Interviewer: The target is the ribonuclease P protein component from Lentisphaerota, with this sequence: MGRDPVQFGKATLKKEEKLCLHSEFDYVRCSGREFPGRLMLMVVAESPNPSGGIPRFGVICSRRFSGKAVIRNRARRLIKESFRLIKNNIRPCNVLFITRKALLGKKLLDVQKEMMYLLAKANFWIKND

The starting binder is this nanobody: QVQLQESGGGLVQAGGSLRLSCAASGITISDYDVAWYRQTPGKQRERIAIISILGRINYVDSVKGRFTISRDDAKNTMYLQMNSLIPEDTAVYYCNLSLMSPDDYENFWGRGTQVTVSS

Backbone model:
């Protein structure tokens, strides 16, 4: 149930929801606050857009996580899919997720659960009440 | 072998100033983000100042206007000028070099230097 939360229609990621530029990563690192988790380190900053904007994310997955590209790409996909499934409950922000070794072998639900916890701890989670 | 060595800590009265230095060897600081962190017993280490690779500078609110981070590439050394010190600034201060990109994550720490601000 938690792996595939039901949303009316498909939840797709748009290109503008992904951080791509060096300057965008630099902004989050410099302006953001760090929230360490067991599976990932989250660094989150307010959106640079004064009118709000959308939640945008990036992933950092280095060779220190794994020397195998297949394993790194799976970890990136887990982070991407977790974000995609919960993004409608995230306030506008720019956020980076840095993979940690404990993420190896974890499933989508594990990653999603910690991501929600960290976002709530950072006050970027929108509660539906 | 990468080594970061902090110096300049010590005991100072409230209202006073200190300048922390961090000398790097085995690594070139201009290739990294440079930052200062501090930690009090029982709390998580917090970043208080950063100069990014792209030259962006930021401070946490509690030190803005009082602390200034800088670097001297010729000496391979970074600094933290701390003015108008208050007892709440008492902590172990660590210098840090980091690199974060989609494919790279590197993080180097100094051993720390104690700063104690008496009332």
């Amino acid at each position: 149930m938690g792996r595939d939360p039901v949303q009316f229609g498909k939840a797709t990621l748009k290109k503008e929801e992904k951080l791509c530029l060096h300057s965008e990563f630099d902004y989050v690192r410099c302006s953001g606050r760090e929230f360490p988790g067991r599976l990932m380190l989250m660094v989150v900053a307010e959106s640079p857009n004064p009118s709000g904007g959308i939640p945008r994310f990036g992933v950092i997955c280095s060779r220190r996580f794994s020397g195998k590209a297949v394993i790194r790409n799976r970890a990136r996909r887990l982070i991407k899919e977790s974000f995609r499934l919960i993004k409608n409950n995230i306030r506008p922000c720019n956020v980076l997720f840095i993979t940690r070794k404990a993420l190896l072998g974890k499933k989508l639900l594990d990653v999603q659960k910690e991501m929600m916890y960290l976002l709530a701890k950072a006050n970027f989670w929108i509660k539906n009440d | 072998q990468v080594q970061l060595q902090e110096s300049g800590g010590g005991l100072v009265q409230a209202g006073g100033s200190l300048r922390l230095s961090c000398a790097a060897s085995g690594i070139t600081i201009s290739d990294y983000d440079v930052a200062w962190y501090r930690q009090t017993p029982g709390k998580q280490r917090e970043r208080i100042a950063i100069i990014s690779i792209l030259g962006r500078i930021n401070y946490v609110d509690s030190v803005k206007g009082r602390f200034t981070i800088s670097r001297d590439d010729a000496k391979n050394t970074m600094y933290l000028q701390m003015n108008s010190l208050i007892p709440e600034d008492t902590a172990v201060y660590y210098c840090n070099l980091s690199l974060m990109s989609p494919d790279d994550y590197e993080n180097f720490w100094g051993r720390g230097t104690q700063v104690t601000v008496s009332s």

Designer: All structures here are computer models, and every effect on binding is predicted from them rather than measured.

Interviewer: What does p.Asp33Trp do in the binder's CDR1?

Designer: Asp33 forms a salt bridge with target Arg29, while lying near the like charge of target Asp26. The change is predicted to impair binding severely. The mutant cannot be placed reliably, so I can only infer that tryptophan is too bulky here.

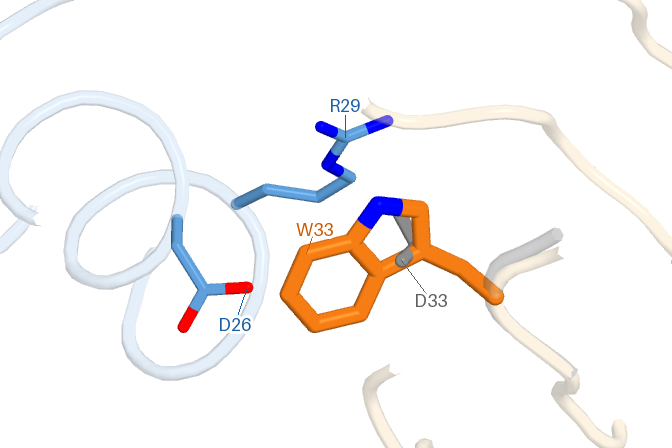
The change p.Asp33Trp overlaid on the earlier pose, with the old side chain gray, the new one orange, and target Asp26 and Arg29 blue. In every panel, a dashed line is a polar contact in that particular model; only those that persist from model to model count as bonds in the text.

Interviewer: What about p.Ser52Tyr with p.Leu54Ile, in CDR2?

Designer: Ser52 hydrogen-bonds to target Asp26, and Leu54 rests against His22, Ser23 and Asp26 on the same target helix. By the model, this mutant is far less likely to bind. No dependable pose emerges. Tyrosine may crowd the helix, but the two effects cannot be separated.

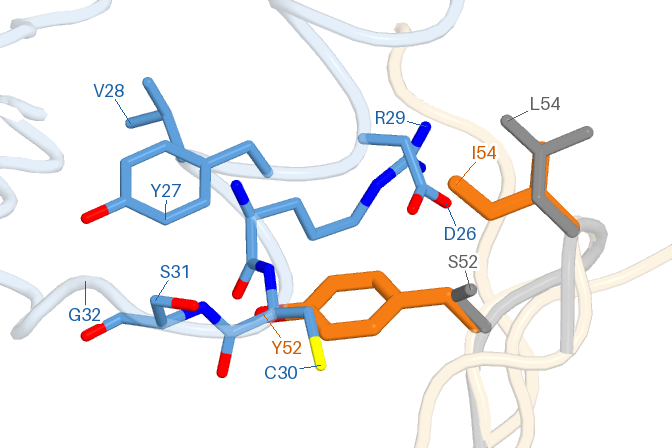
The changes p.Ser52Tyr and p.Leu54Ile overlaid on the earlier pose, beside target Asp26 through Gly32.

Interviewer: And p.Ile57Leu?

Designer: Ile57, also in CDR2, only grazes target Cys30. Predicted binding is essentially unchanged. Leucine makes no lasting contact, though binder Arg47 now leans on Cys30, so position 57 seems peripheral. The starting design remains the running best.

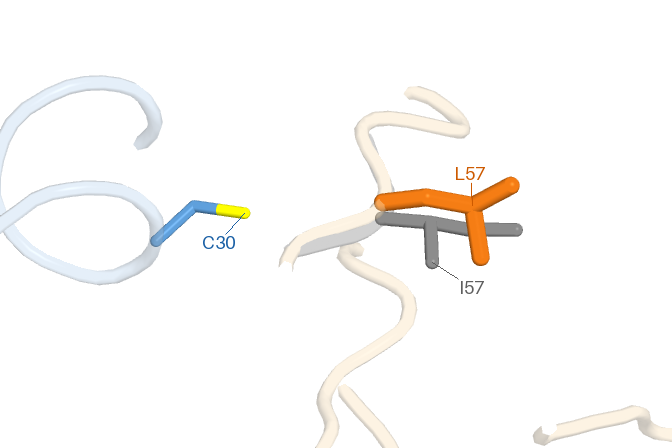
The change p.Ile57Leu with target Cys30.

Interviewer: What happens with p.Ser98Asn, in CDR3?

Designer: Ser98 hardly reaches target Arg29. The modelled interface improves, and this mutant becomes the running best. Asparagine lies against Arg29 and hydrogen-bonds to it, probably because its longer side chain brings an amide oxygen within reach of the arginine.

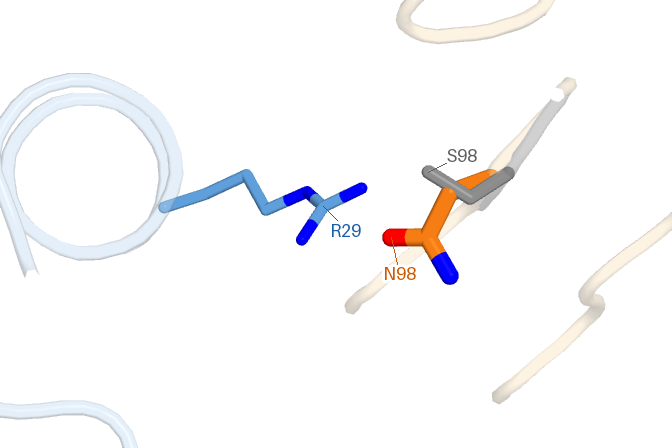
The change p.Ser98Asn with target Arg29.

Interviewer: On that background, how do p.Ile50Leu and p.Leu54Phe fare together?

Designer: In CDR2, Ile50 sits against target Arg29 and Cys30, and Leu54 against target Ser23 and Asp26. The pair is predicted to impair binding greatly. Leu50 keeps the same partners, while Phe54 meets target His22 and Asp26. Such similar contacts do not explain the loss or show which change causes it.

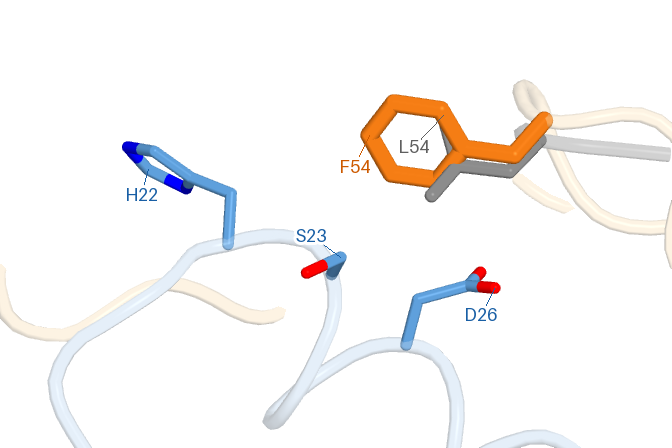
The change p.Leu54Phe with target His22, Ser23 and Asp26.

Interviewer: What about p.Asn98Glu?

Designer: Asn98 holds target Arg29 through packing and a hydrogen bond. The mutant is less likely to bind, by the model. Glutamate might seem a natural partner for arginine, but it loses both contacts and sits near target Glu34, where the negative charges probably repel.

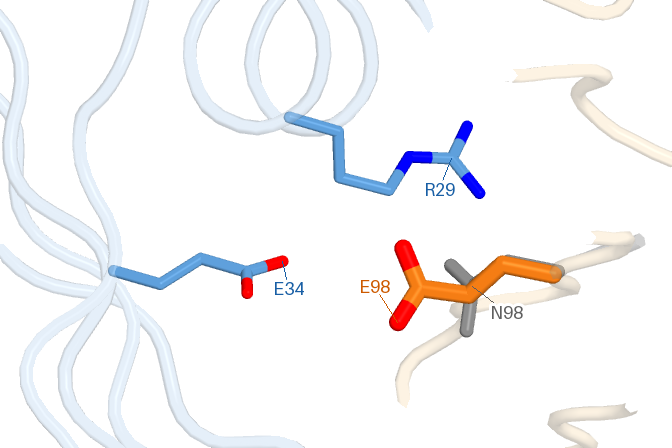
The change p.Asn98Glu with target Arg29 and Glu34.

Interviewer: And p.Ser52His?

Designer: This replaces the hydroxyl that bonds to target Asp26. The modelled interface deteriorates sharply, with no trustworthy pose. Together with the tyrosine mutant, it suggests there is too little room for a ring.

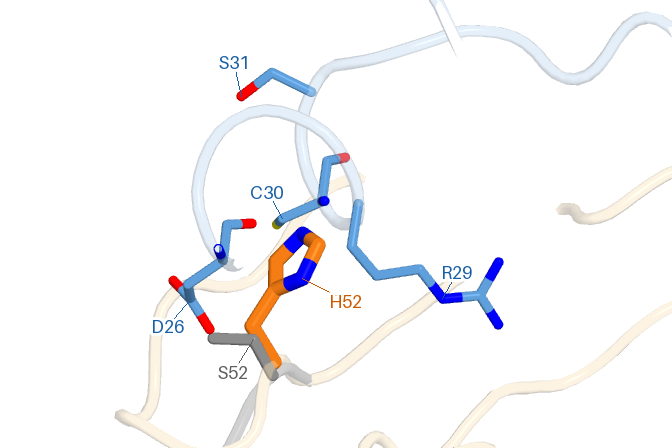
The change p.Ser52His overlaid on the earlier pose, with target Asp26, Arg29, Cys30 and Ser31.

Interviewer: What does p.Ile50Thr do?

Designer: Ile50 covers target Arg29 and Cys30. The change is predicted to impair binding. Threonine retains only Cys30, and binder Asn98 also loses its hold on Arg29. New contacts elsewhere, including a bond from the backbone of binder Met100 to Arg29, do not compensate. Isoleucine's larger nonpolar surface may help position that arginine.

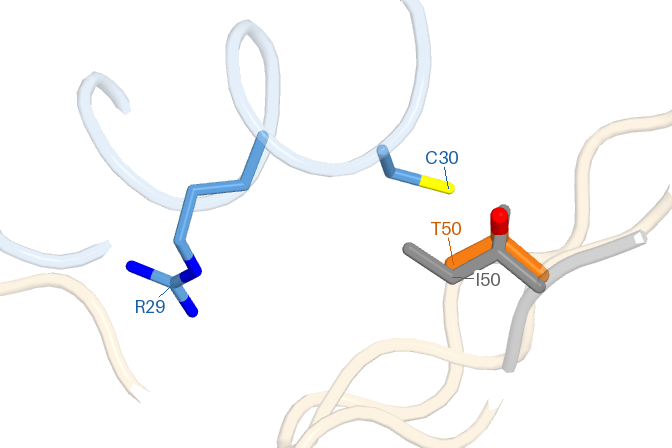
The change p.Ile50Thr with target Arg29 and Cys30.

Interviewer: How about p.Ser52Leu with p.Asn98Lys?

Designer: Ser52 and Asn98 hydrogen-bond to target Asp26 and Arg29, respectively. The model makes this mutant much less likely to bind. Leucine presses against target Asp26, Arg29 and Cys30, lysine merely brushes target Glu34, and binder Ile50 slips off Arg29. Losing both hydrogen bonds is a plausible cause, though each change's share is unknown.

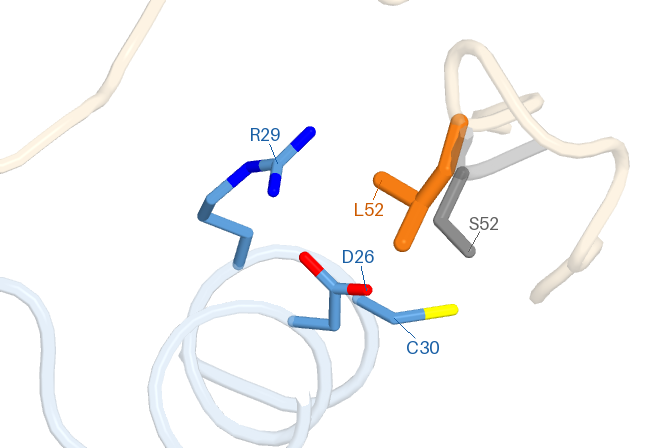
The change p.Ser52Leu with target Asp26, Arg29 and Cys30.

Interviewer: And p.Asp103Glu, in CDR3?

Designer: Asp103 makes a salt bridge with target Arg76. By the model, the mutant is about as likely to bind as the running best, which keeps aspartate. Glutamate only skims target Cys61, Ser62, Arg63 and Arg76, so the bridge may contribute little.

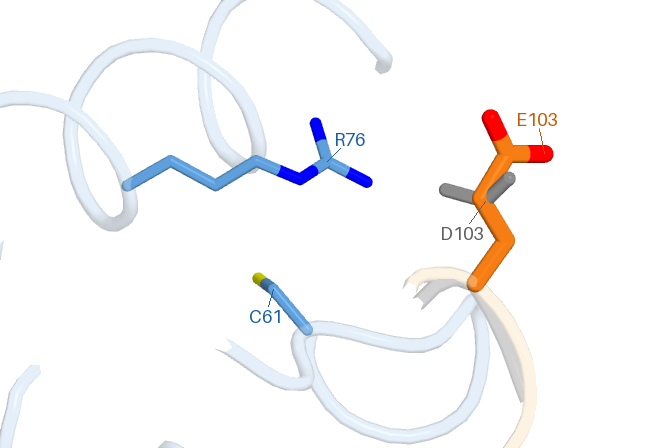
The change p.Asp103Glu with target Cys61 and Arg76.

Interviewer: What happens with p.Ile53Thr, in CDR2?

Designer: Ile53 makes only glancing contact with target Asp26. The change is predicted to improve binding, and it joins Asn98 in the running best. Threonine lightly touches target His22 and Asp26, while Tyr37 in the binder framework loses its hydrogen bond to target Glu34. The contacts do not explain the gain, although a small polar residue may suit these polar neighbours.

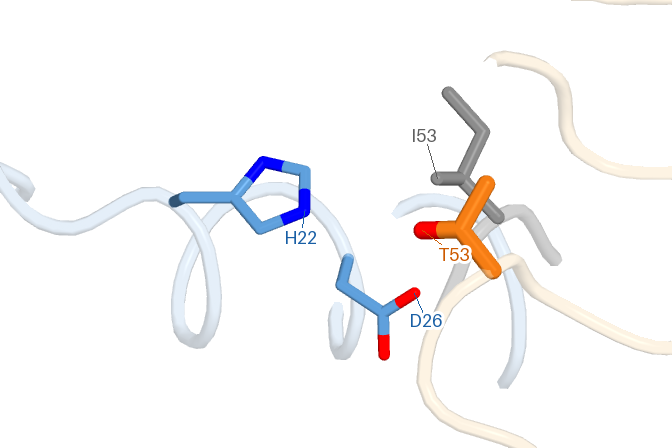
The change p.Ile53Thr with target His22 and Asp26.

Interviewer: What about p.Asp33Ala with p.Tyr105Glu?

Designer: Asp33 lies near the negative charge of target Asp26, and Tyr105 in CDR3 rests on Ile98 in a target strand. The modelled interface deteriorates greatly. Alanine has no persistent contact, and glutamate just grazes target Ile60, Ser62, Arg64 and Ile98. Lost aromatic packing could be responsible, but this pair alone cannot establish that.

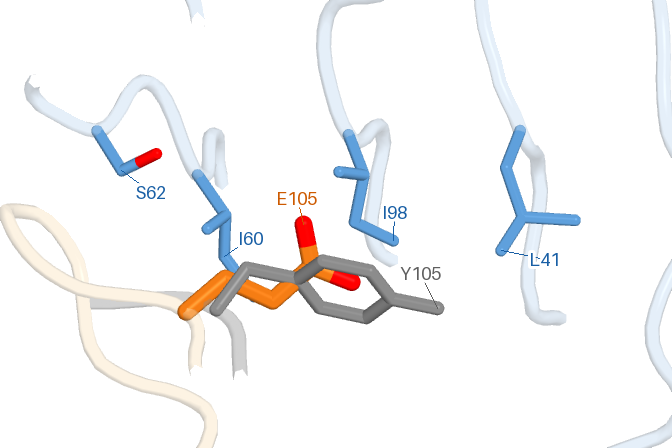
The change p.Tyr105Glu with target Leu41, Ile60, Ser62 and Ile98.

Interviewer: And p.Leu54Glu?

Designer: Leu54 lies across target His22, Ser23 and Asp26. This mutant is less likely to bind, according to the model. Glutamate gains a hydrogen bond to His22 but brings its charge close to Asp26. Repulsion and lost packing probably outweigh the bond.

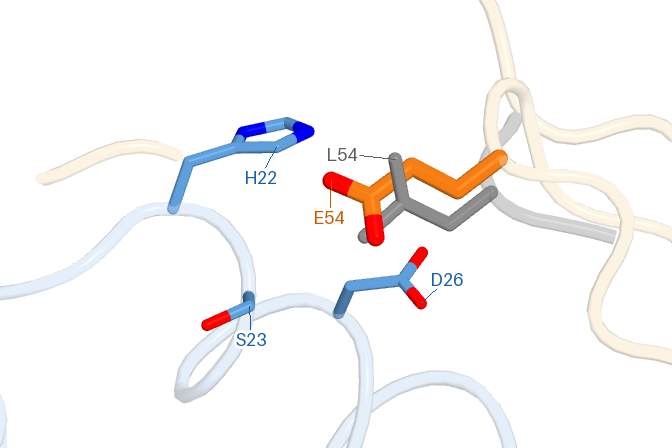
The change p.Leu54Glu with target His22, Ser23 and Asp26.

Interviewer: What does p.Tyr105Glu do by itself?

Designer: It removes the ring resting on target Ile98, and is predicted to impair binding severely, even with binder Asp33 retained. Glutamate settles against Ser62 and Arg64 in a target loop, while binder Ile50 and Asn96 lose contacts with target Arg29. The nonpolar patch on the strand apparently suits a ring much better than a carboxylate.

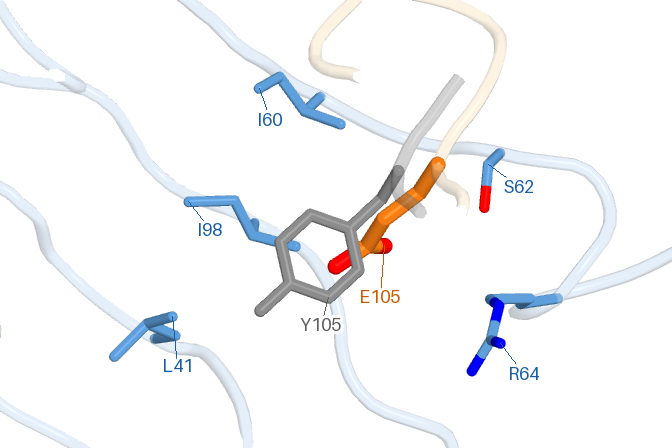
The change p.Tyr105Glu with target Leu41, Ile60, Ser62, Arg64 and Ile98.

Interviewer: How about p.Asp33Ser with p.Ser52Thr?

Designer: Both positions face target Asp26, Asp33 with a like charge and Ser52 with a hydrogen bond. The mutant is more likely to bind, by the model, and both changes enter the running best. Ser33 only brushes target Arg29. Thr52 keeps the bond and adds packing against target Asp26 and Cys30. Binder Thr53 now hydrogen-bonds to target His22 and Asp26, and the backbone of binder Leu54 bonds to Asp26 too. Relieving repulsion and adding a methyl group while keeping the hydroxyl may both help, but neither change is tested alone.

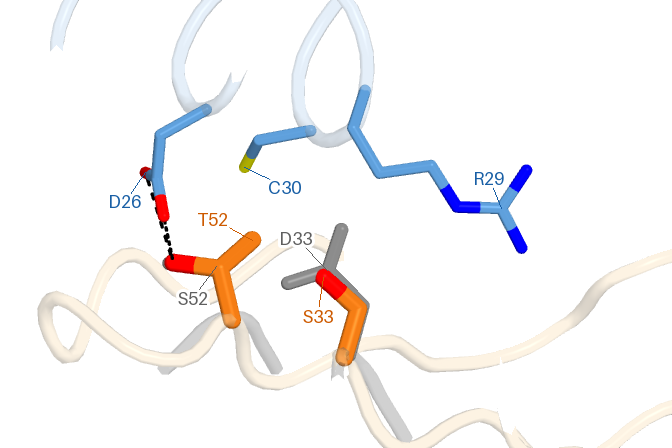
The changes p.Asp33Ser and p.Ser52Thr with target Asp26, Arg29 and Cys30.

Interviewer: And p.Leu54Gly with p.Asn98Val?

Designer: Leu54 covers target His22, Ser23 and Asp26, and Asn98 bonds to target Arg29. The modelled interface deteriorates. Glycine keeps only the backbone bond to Asp26, and valine touches Arg29 without a hydrogen bond. Binder Ser33 gains a bond to Arg29 as binder Tyr37 loses one, and binder Arg56 loses its salt bridge to Asp26. The missing leucine, the missing amide or both could account for the decline.

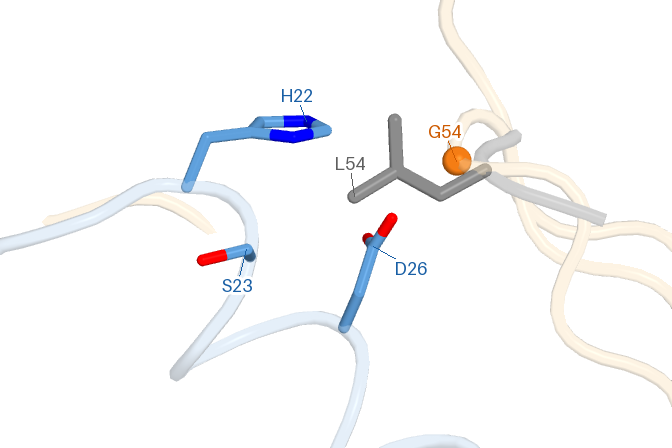
The change p.Leu54Gly with target His22, Ser23 and Asp26.

Interviewer: Which design comes out best overall?

Designer: The one carrying p.Asp33Ser, p.Ser52Thr, p.Ile53Thr and p.Ser98Asn. By the model, it is far more likely to bind than the start, and its interface is predicted with confidence.

Its sequence is: QVQLQESGGGLVQAGGSLRLSCAASGITISDYSVAWYRQTPGKQRERIAIITTLGRINYVDSVKGRFTISRDDAKNTMYLQMNSLIPEDTAVYYCNLNLMSPDDYENFWGRGTQVTVSS

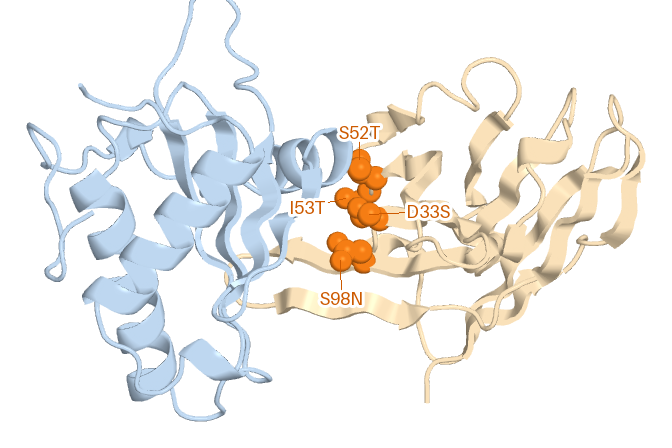
The whole final complex, with the target pale blue, the binder pale orange and side chains that differ from the start as orange spheres.

Interviewer: So what does this target want from a binder?

Designer: The predictions favor a close fit around the target helix bearing Asp26, Arg29 and Cys30. Small hydroxyl-bearing residues at binder positions 52 and 53 bond to Asp26, and binder Arg56 supplies the opposite charge. A neutral amide at binder position 98 engages Arg29, while binder Ile50 and Leu54 provide aliphatic packing along the helix. Binder Tyr37, Arg47 and Asn58 add hydrogen bonds, though no mutant tests them or Arg56.

Beside the helix, the predictions favor nonpolar cover for the target's strands: binder Tyr105 on target Leu41 and Ile98, and the untested binder Met100 on target Val43, Ile60 and Leu96. Binder Pro102, also untested, meets target Phe25 and the backbone of Cys61. Binder positions 57 and 103 tolerate the conservative changes tried.

On the binder, the predictions argue against bulky side chains at 33 and 52, a smaller polar residue at 50, and an acid in place of the ring at 105. They also disfavor acids at 54 and 98, which land beside the target's own Asp26 and Glu34.